The target was a bacterial transporter, possibly a single domain of it: MEQQSKDPLHGKRLDAILEELVEYYNGFEKLGEQINIKCFTDNPSISSSLKFLRKTPWARTKVESLYLFVLRQKKRDKGN

The starting binder was a nanobody (VHH), numbered sequentially along its chain: QWQLVESGGGLVQAGGSLRLSCTASGFTVSDYVMAWYRQTAGNEREWVAFIDADDDADYAKSVKGRFTISRDNAKNTVYLQMNSLKPEDTAVYYCATRDYDGDDRIKLHWGQGTPVTVSS

Co-folded model of the target and the binder:
């Protein structure tokens, strides 16, 4: 009963979203190409990025939107 | 401070259409992922649709092809166009947006809801 299939982001933590994105893009360099913000391009780490994202709503939303995009791409890749 | 006000619900015959509106205050809808959920009596709220910051949308399987989510940033408003309505779509519809609690978990903020009844 951990994740509901009806809401792909229900209860998801910001750190989990960020870790999955870093893994999907194989690092902060490629992630920074998707979202060009300082926390991904200037000495990036999970910890420093979380600190920036906690105080920066527009940046968090770009991260969430990219995550939703990645989930849609994974569905399409499997459906074809 | 953050407010979401849904409108446009009502009674409609099966096969008909309705457009729901959700007007936000206290934040700018273009900066957030916006969503619609619905709830029938005795059941959990179920996700209906998301629209992301780039106007890309995702839909629950039960509504895909019939419902369209959209956004008008000038009016700070999100819409749900519901076509080919079925009695099973009868529910209270809620607009929602994402914020975070003190533990960095995504939490949804809801409006009061707008009831939709689809008669057979």
């Amino acid at each position: 009963m951990e994740q509901q299939s009806k809401d792909p982001l229900h209860g998801k933590r910001l750190d989990a979203i960020l870790e999955e994105l870093v893994e999907y893009y194989n690092g902060f360099e490629k992630l920074g190409e998707q979202i060009n913000i300082k926390c991904f391009t200037d000495n990036p780490s999970i910890s420093s990025s979380l600190k920036f994202l906690r105080k920066t709503p527009w940046a968090r939303t770009k991260v969430e939107s990219l995550y939703l995009f990645v989930l849609r791409q994974k569905k399409r890749d499997k459906g074809n | 401070q953050w407010q979401l006000v849904e409108s446009g619900g009502g009674l409609v015959q099966a096969g008909g259409s309705l457009r729901l509106s959700c007007t936000a205050s206290g934040f700018t809808v273009s900066d957030y992922v916006m969503a619609w959920y619905r709830q029938t009596a005795g059941n959990e709220r179920e996700w209906v649709a998301f629209i992301d910051a780039d106007d890309d949308a995702d839909y629950a399987k039960s509504v895909k092809g019939r419902f369209t989510i959209s956004r008008d940033n000038a009016k700070n408003t999100v819409y749900l166009q519901m076509n080919s309505l079925k009695p099973e779509d009868t529910a209270v519809y809620y607009c929602a947006t994402r914020d975070y609690d003190g533990d960095d978990r995504i939490k949804l903020h809801w409006g009061q809801g707008t009831p939709v009844t689809v008669s057979s």

All structures here were predicted, and each verdict on binding was computed from those models rather than measured.

Round 1 introduced K107P into the binder's CDR3, where Lys107 had no steady contact with the target. The variant ranked worse than its parent, the starting design, and was dropped. It could not be placed confidently on the target, perhaps because proline restricted the backbone next to binder Ile106, which hydrogen bonded to target Lys12.

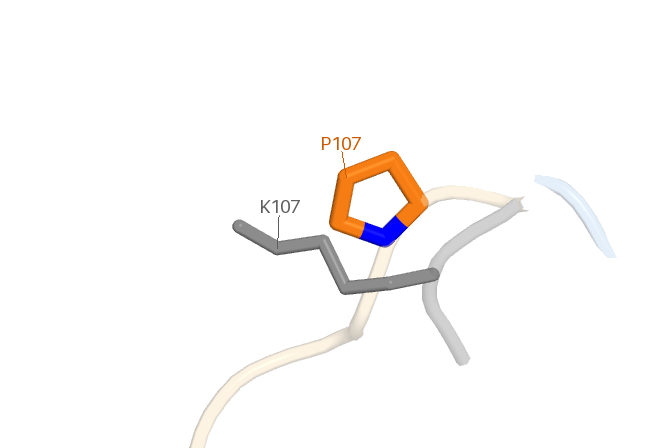
Binder substitution K107P, old side chain in gray and new in orange; target residues, blue in close-ups, are too distant to appear. The close-ups each come from a single predicted structure, whose polar contacts are dashed; the text counts only contacts that most of the models share.

Round 2 tested D52N+R98K. In CDR2, Asp52 lay against target Ser65, while Arg98 in CDR3 formed a salt bridge with target Asp7 and touched Leu9. Predicted affinity was lower, and the parent was kept. No reliable binding arrangement emerged, so the loss could not be traced to either of these chemically conservative changes.

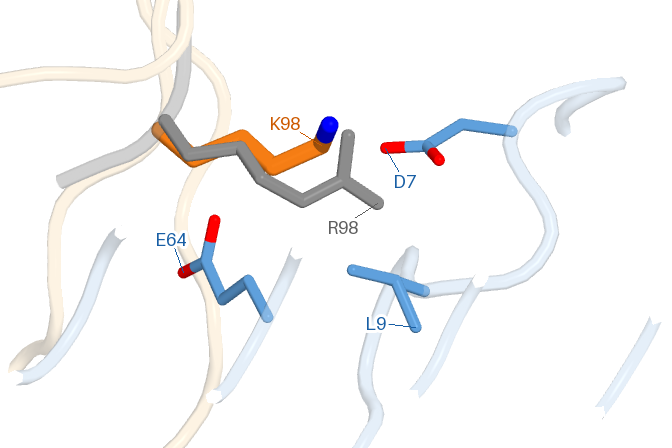
R98K with target Asp7, Leu9 and Glu64.

In round 3, R98P alone replaced the same arginine beside target Asp7 and Leu9. This design scored below the parent and was set aside. Its placement was uncertain, but proline lacks a backbone amide hydrogen and may have distorted the base of CDR3.

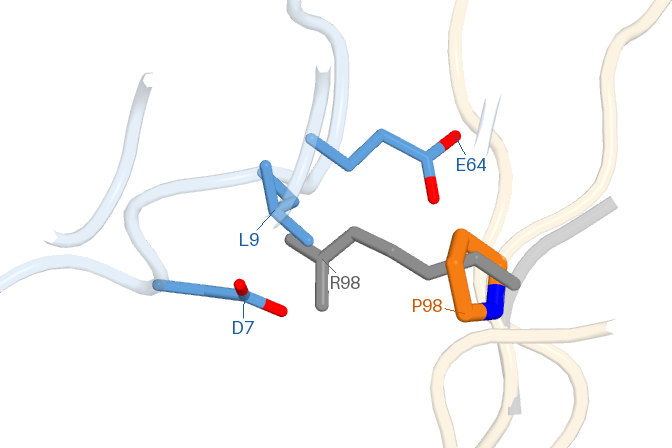
R98P beside target Asp7, Leu9 and Glu64.

Round 4 combined A57D+I106W. Ala57 in CDR2 had no regular target partner, whereas Ile106 in CDR3 shared a main-chain hydrogen bond with target Lys12. The pair came out behind in the prediction and was not retained. The complex was too uncertain to interpret; the bulky indole, the added charge or both could have been responsible.

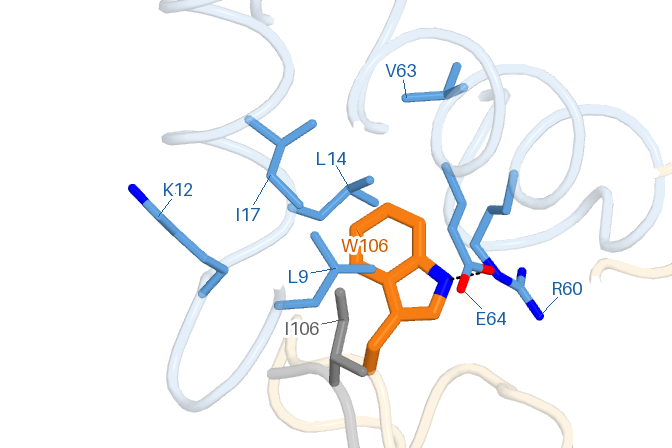
I106W among target residues including Leu9, Lys12, Leu14 and Ile17.

A57G, in round 5, removed the methyl group from that same CDR2 alanine, which had no consistent contact. The variant ranked about level with the parent, which stayed in place. Glycine also left the target alone, suggesting that the methyl group contributed little.

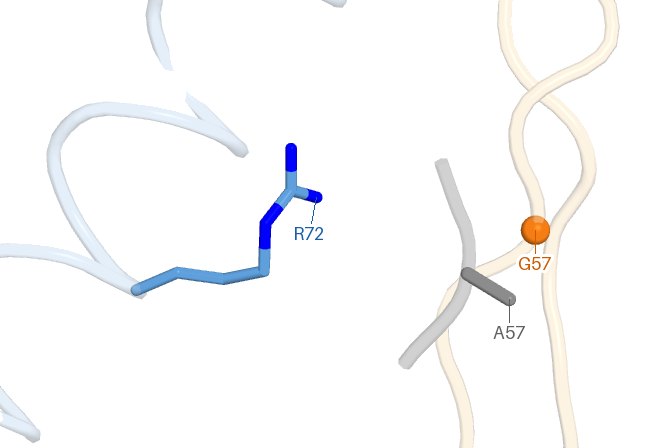
A57G near target Arg72.

Round 6 altered CDR3 with R98K+Y100A. Arg98 contacted target Asp7 and Leu9, and Tyr100 rested against target Leu14, Arg60 and Glu64, hydrogen bonding to the last. The design was predicted to bind worse and was discarded. No dependable pose was found. Alanine could supply neither the ring nor the hydroxyl of tyrosine, a plausible cost, though one not separated from that of R98K.

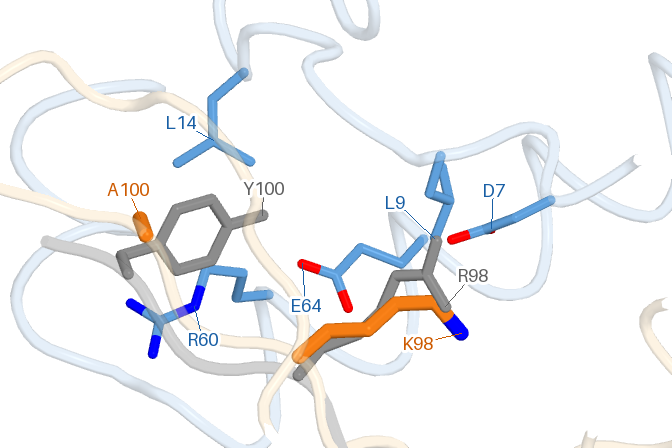
R98K+Y100A with target Asp7, Leu9, Leu14, Arg60 and Glu64.

Round 7 made D56N at a CDR2 aspartate without a stable target contact. Predicted affinity was essentially unchanged, and the parent was kept. Asparagine found no partner either, so removing the negative charge seemed to matter little by itself.

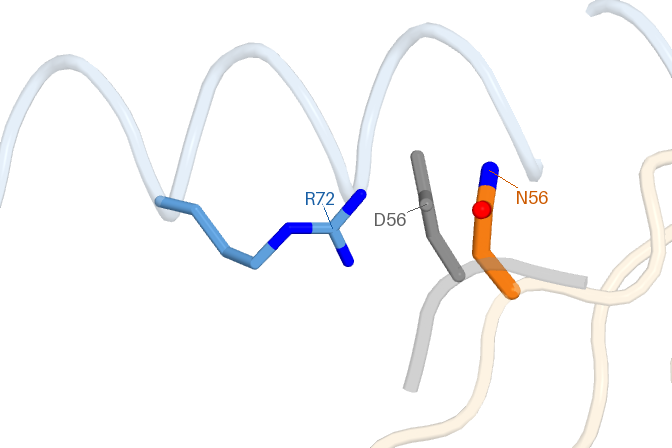
D56N near target Arg72.

Round 8 paired V33I+D56Y. Val33 in CDR1 only grazed target Thr61, Glu64 and Ser65, and binder Asp56 was unengaged. The combination scored above the parent and replaced it. Ile33 now packed against target Glu64 and Tyr56 against target Arg72. The larger side chains probably filled space along the target helix, outweighing the loss of binder Asp31's backbone hydrogen bond to target Thr61 and binder Arg98's salt bridge to target Asp7.

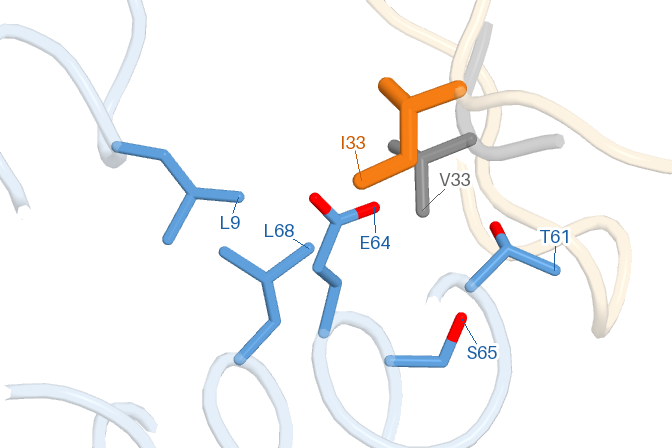
V33I with target Leu9, Thr61, Glu64, Ser65 and Leu68.

Round 9 applied Y32R+A53S. Tyr32 in CDR1 lay on target Pro57; Ala53 in CDR2 touched target Thr61 and made a backbone hydrogen bond to Ser65. The variant ranked worse and was dropped. Arg32 merely brushed target Thr61, Ser53 hydrogen bonded to target Ser65, and binder Asp31 left target Trp58. Both polar contacts lost in round 8 returned, but apparently did not make up for the missing packing.

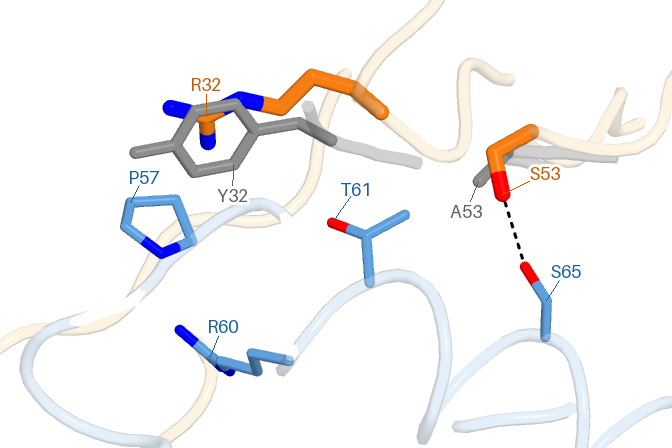
Y32R+A53S with target Pro57, Arg60, Thr61 and Ser65.

In round 10, D31Q+Y32W changed neighboring CDR1 residues that both touched target Pro57, with Asp31 also reaching target Trp58. The parent remained ahead in the prediction and was retained. Trp32 preserved the proline contact, while Gln31 traded its packing for a backbone hydrogen bond to target Thr61. That trade may have been unfavorable, even with a new hydrogen bond from binder Asp52 to target Ser65, although the larger ring could also have contributed.

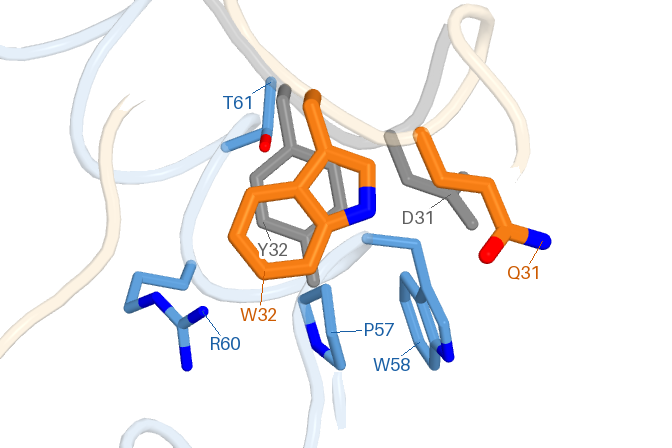
D31Q+Y32W with target Pro57, Trp58, Arg60 and Thr61.

Round 11 tested I33L+Y56F at the binder residues resting on target Glu64 and Arg72, respectively. Predicted affinity was far lower, and neither substitution was kept. With no trustworthy pose, contacts could not explain why moving a methyl branch and removing a hydroxyl together cost so much.

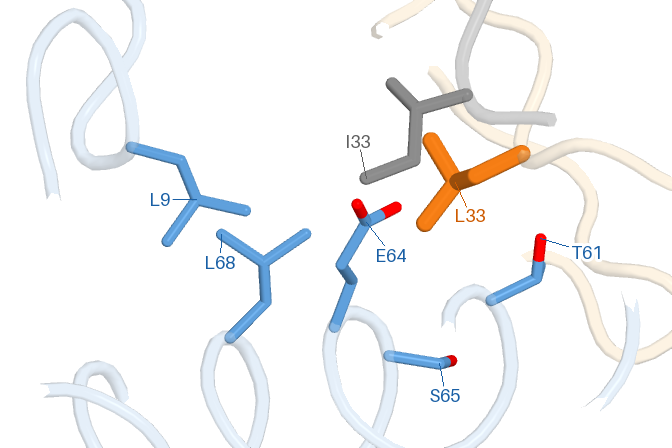
I33L with target Leu9, Thr61, Glu64, Ser65 and Leu68.

Round 12 introduced D58F in CDR2. Asp58 had formed a salt bridge with target Arg72 in the starting design but had no steady contact in the current parent. The variant was predicted to bind far better and became the parent. Phe58 settled against target Pro8 and Leu68, and binder Phe50 gained contacts with target Asp7 and Leu9, although binder Tyr37 lost its hydrogen bond to target Asp7. Covering a nonpolar patch with an aromatic ring, in place of an idle carboxylate, was the likely source of the gain.

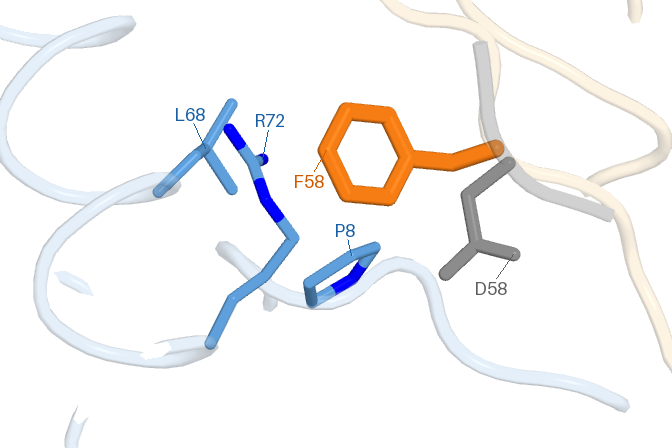
D58F with target Pro8, Leu68 and Arg72.

Round 13 brought D54T+R98Q. Asp54 in CDR2 scarcely reached target Ser65. By then, Arg98 hydrogen bonded to the backbone of target Leu9 and Lys12, leaned on that leucine and formed a salt bridge with target Glu64. The pair ranked better and was carried forward. Thr54 and Gln98 made only glancing contacts, but binder Phe58 reached target Arg72, binder Ile106 met target Leu9, and framework Lys61 gained a backbone hydrogen bond to target Ser5. The benefit may therefore have come indirectly, from the way the binder was seated.

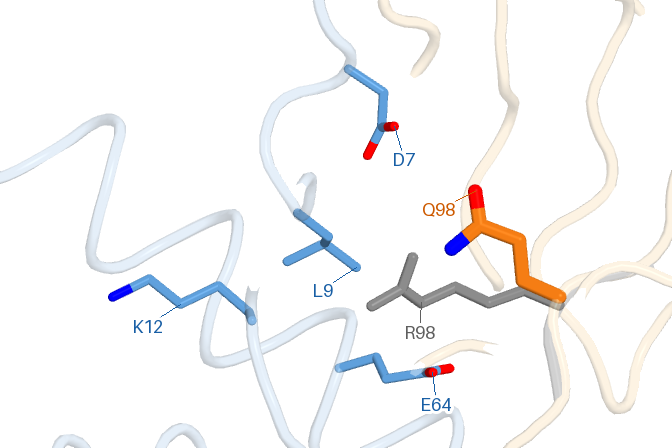
R98Q with target Asp7, Leu9, Lys12 and Glu64.

Round 14 restored two starting residues through Y56D+Q98R. Tyr56 lay against target Arg72, and Gln98 skimmed target Asp7 and Leu9. The design scored below the parent and was not adopted. Asp56 hardly reached target Arg72, while Arg98 recovered its interactions with target Leu9 and Glu64 and binder Ile106 lost contact with that leucine. Packing thus appeared to be worth more here than charge pairing, though the reversions were not separated.

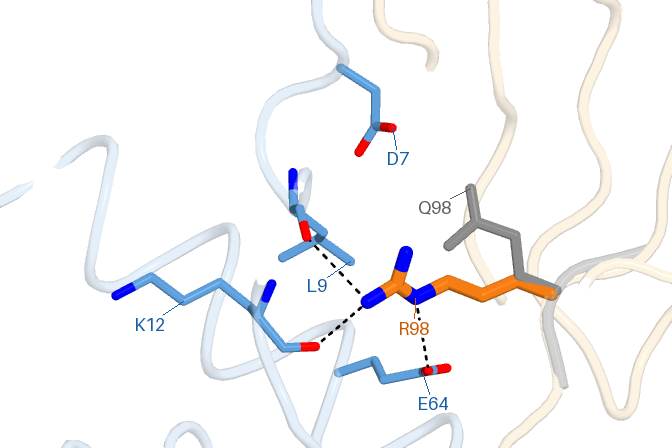
Q98R with target Asp7, Leu9, Lys12 and Glu64.

Round 15 examined I33Y+D104L. Ile33 contacted target Glu64. Asp104 in CDR3 packed and hydrogen bonded, backbone to backbone, with target Leu14, and formed a salt bridge with target Arg54 close to the like-charged Asp15. The variant came out far behind in the prediction and was discarded. Leu104 kept the backbone bond and touched target Asp15 and Arg54, while Tyr33 met target Leu9 and Glu64. Loss of the salt bridge, crowding by the tyrosine or both could have accounted for the drop.

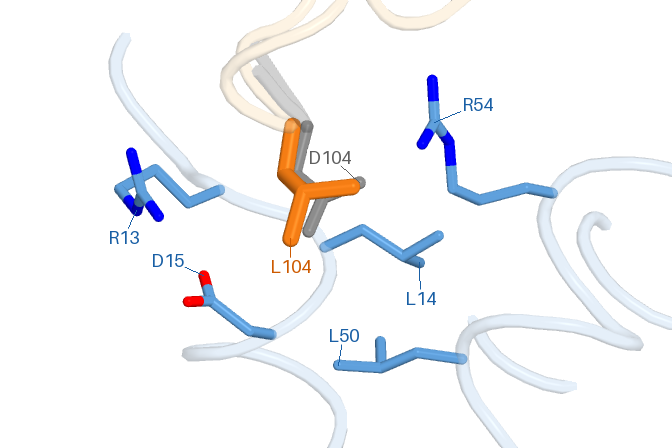
D104L with target Arg13, Leu14, Asp15, Leu50 and Arg54.

In round 16, I33V shortened the CDR1 side chain lying on target Glu64. Predicted affinity was lower, so isoleucine stayed. Valine made only marginal contact with target Leu9, Thr61 and Glu64, and the bond from binder Lys61 to target Ser5 disappeared. This isolated reversion suggested that isoleucine's extra carbon helped close a small gap.

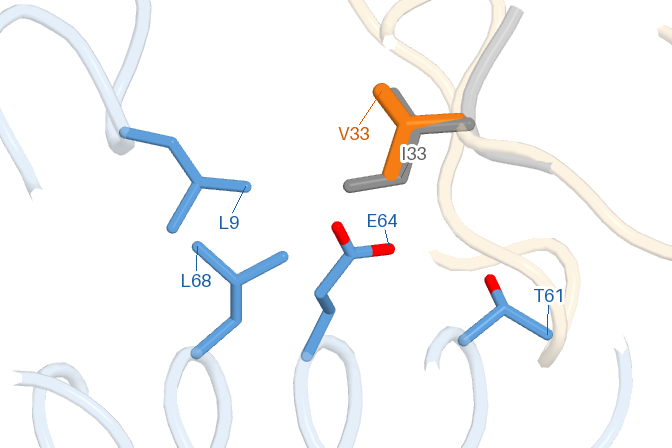
I33V with target Leu9, Thr61, Glu64 and Leu68.

Round 17 made Y32S at the CDR1 tyrosine covering target Pro57. The design ranked far worse, leaving the parent unchanged. Ser32 just grazed target Thr61, and binder Asp31 also lost its hold on the proline. New hydrogen bonds elsewhere did not compensate, which implied that the aromatic ring against the proline helped anchor CDR1.

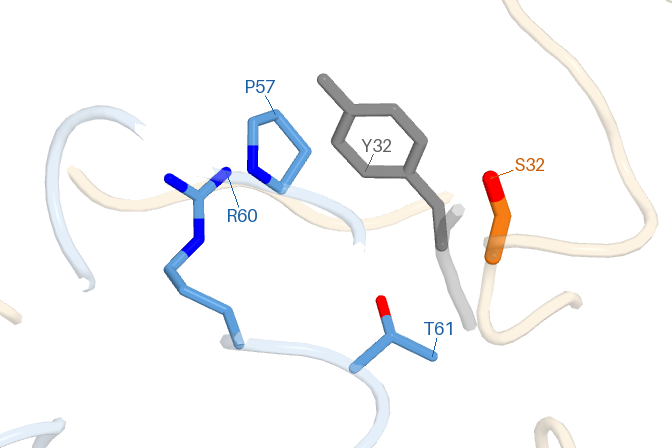
Y32S with target Pro57, Arg60 and Thr61.

Round 18 tested I106N, at the CDR3 residue packed against target Leu9. The variant was predicted to bind worse and was dropped. Asn106 made no lasting contact, and binder Asp31 and Asp52 came away from target Pro57 and Leu68, respectively. A polar amide was probably a poor partner for the leucine.

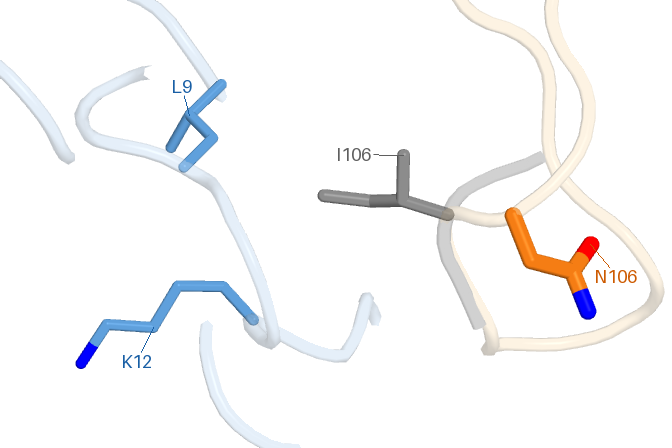
I106N with target Leu9 and Lys12.

Round 19 combined Y32E+D52L. Binder Tyr32 sat on target Pro57, and binder Asp52 touched target Ser65 and Leu68. The pair scored far below the parent, which was retained. No credible pose was obtained. Losing the aromatic ring was a plausible cause, given round 17, but a contribution from Leu52 could not be excluded.

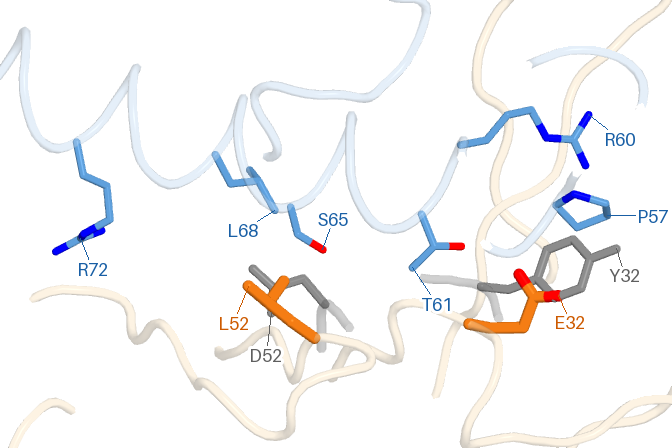
Y32E+D52L with target residues including Pro57, Thr61, Ser65 and Leu68.

The best design overall came from round 13, carried V33I+D54T+D56Y+D58F+R98Q, and ranked far better than the start, with a confidently predicted interface: QWQLVESGGGLVQAGGSLRLSCTASGFTVSDYIMAWYRQTAGNEREWVAFIDATDYAFYAKSVKGRFTISRDNAKNTVYLQMNSLKPEDTAVYYCATQDYDGDDRIKLHWGQGTPVTVSS

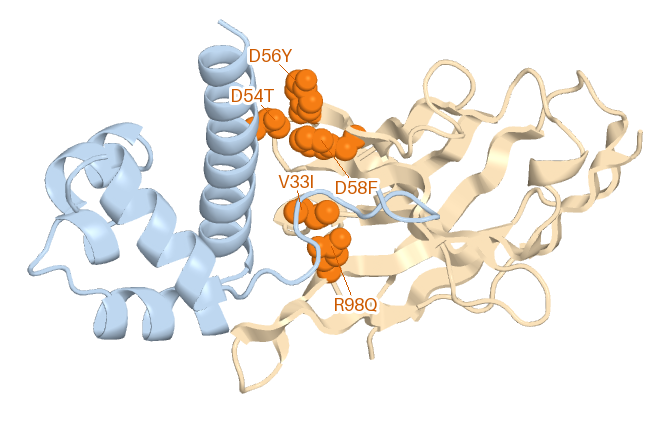
The final complex, with the target in pale blue, the binder in pale orange and side chains that differ from the start as orange spheres.

For this target, the predictions favored closely fitted nonpolar packing. Single substitutions gave the clearest support to binder Phe58 on target Pro8 and Leu68 and binder Tyr32 on target Pro57, followed by binder Ile33 against target Glu64 and binder Ile106 against target Leu9. Binder Tyr56, lying on target Arg72, and the neutral Thr54 and Gln98 were favored only in combinations.

Other contacts persisted without being tested individually. Binder Trp47 and Phe50 covered the target loop around Asp7 and Pro8. In CDR3, Tyr100 packed among target Leu14, Arg60 and Glu64, while the acidic Asp99 and Asp104 paired with target Arg60 and Arg54, respectively.

The predictions disfavored proline at binder positions 98 and 107, a small polar residue at 32, a shorter side chain at 33 and a polar amide at 106. Designs that gained hydrogen bonds or salt bridges while giving up packing generally ranked worse.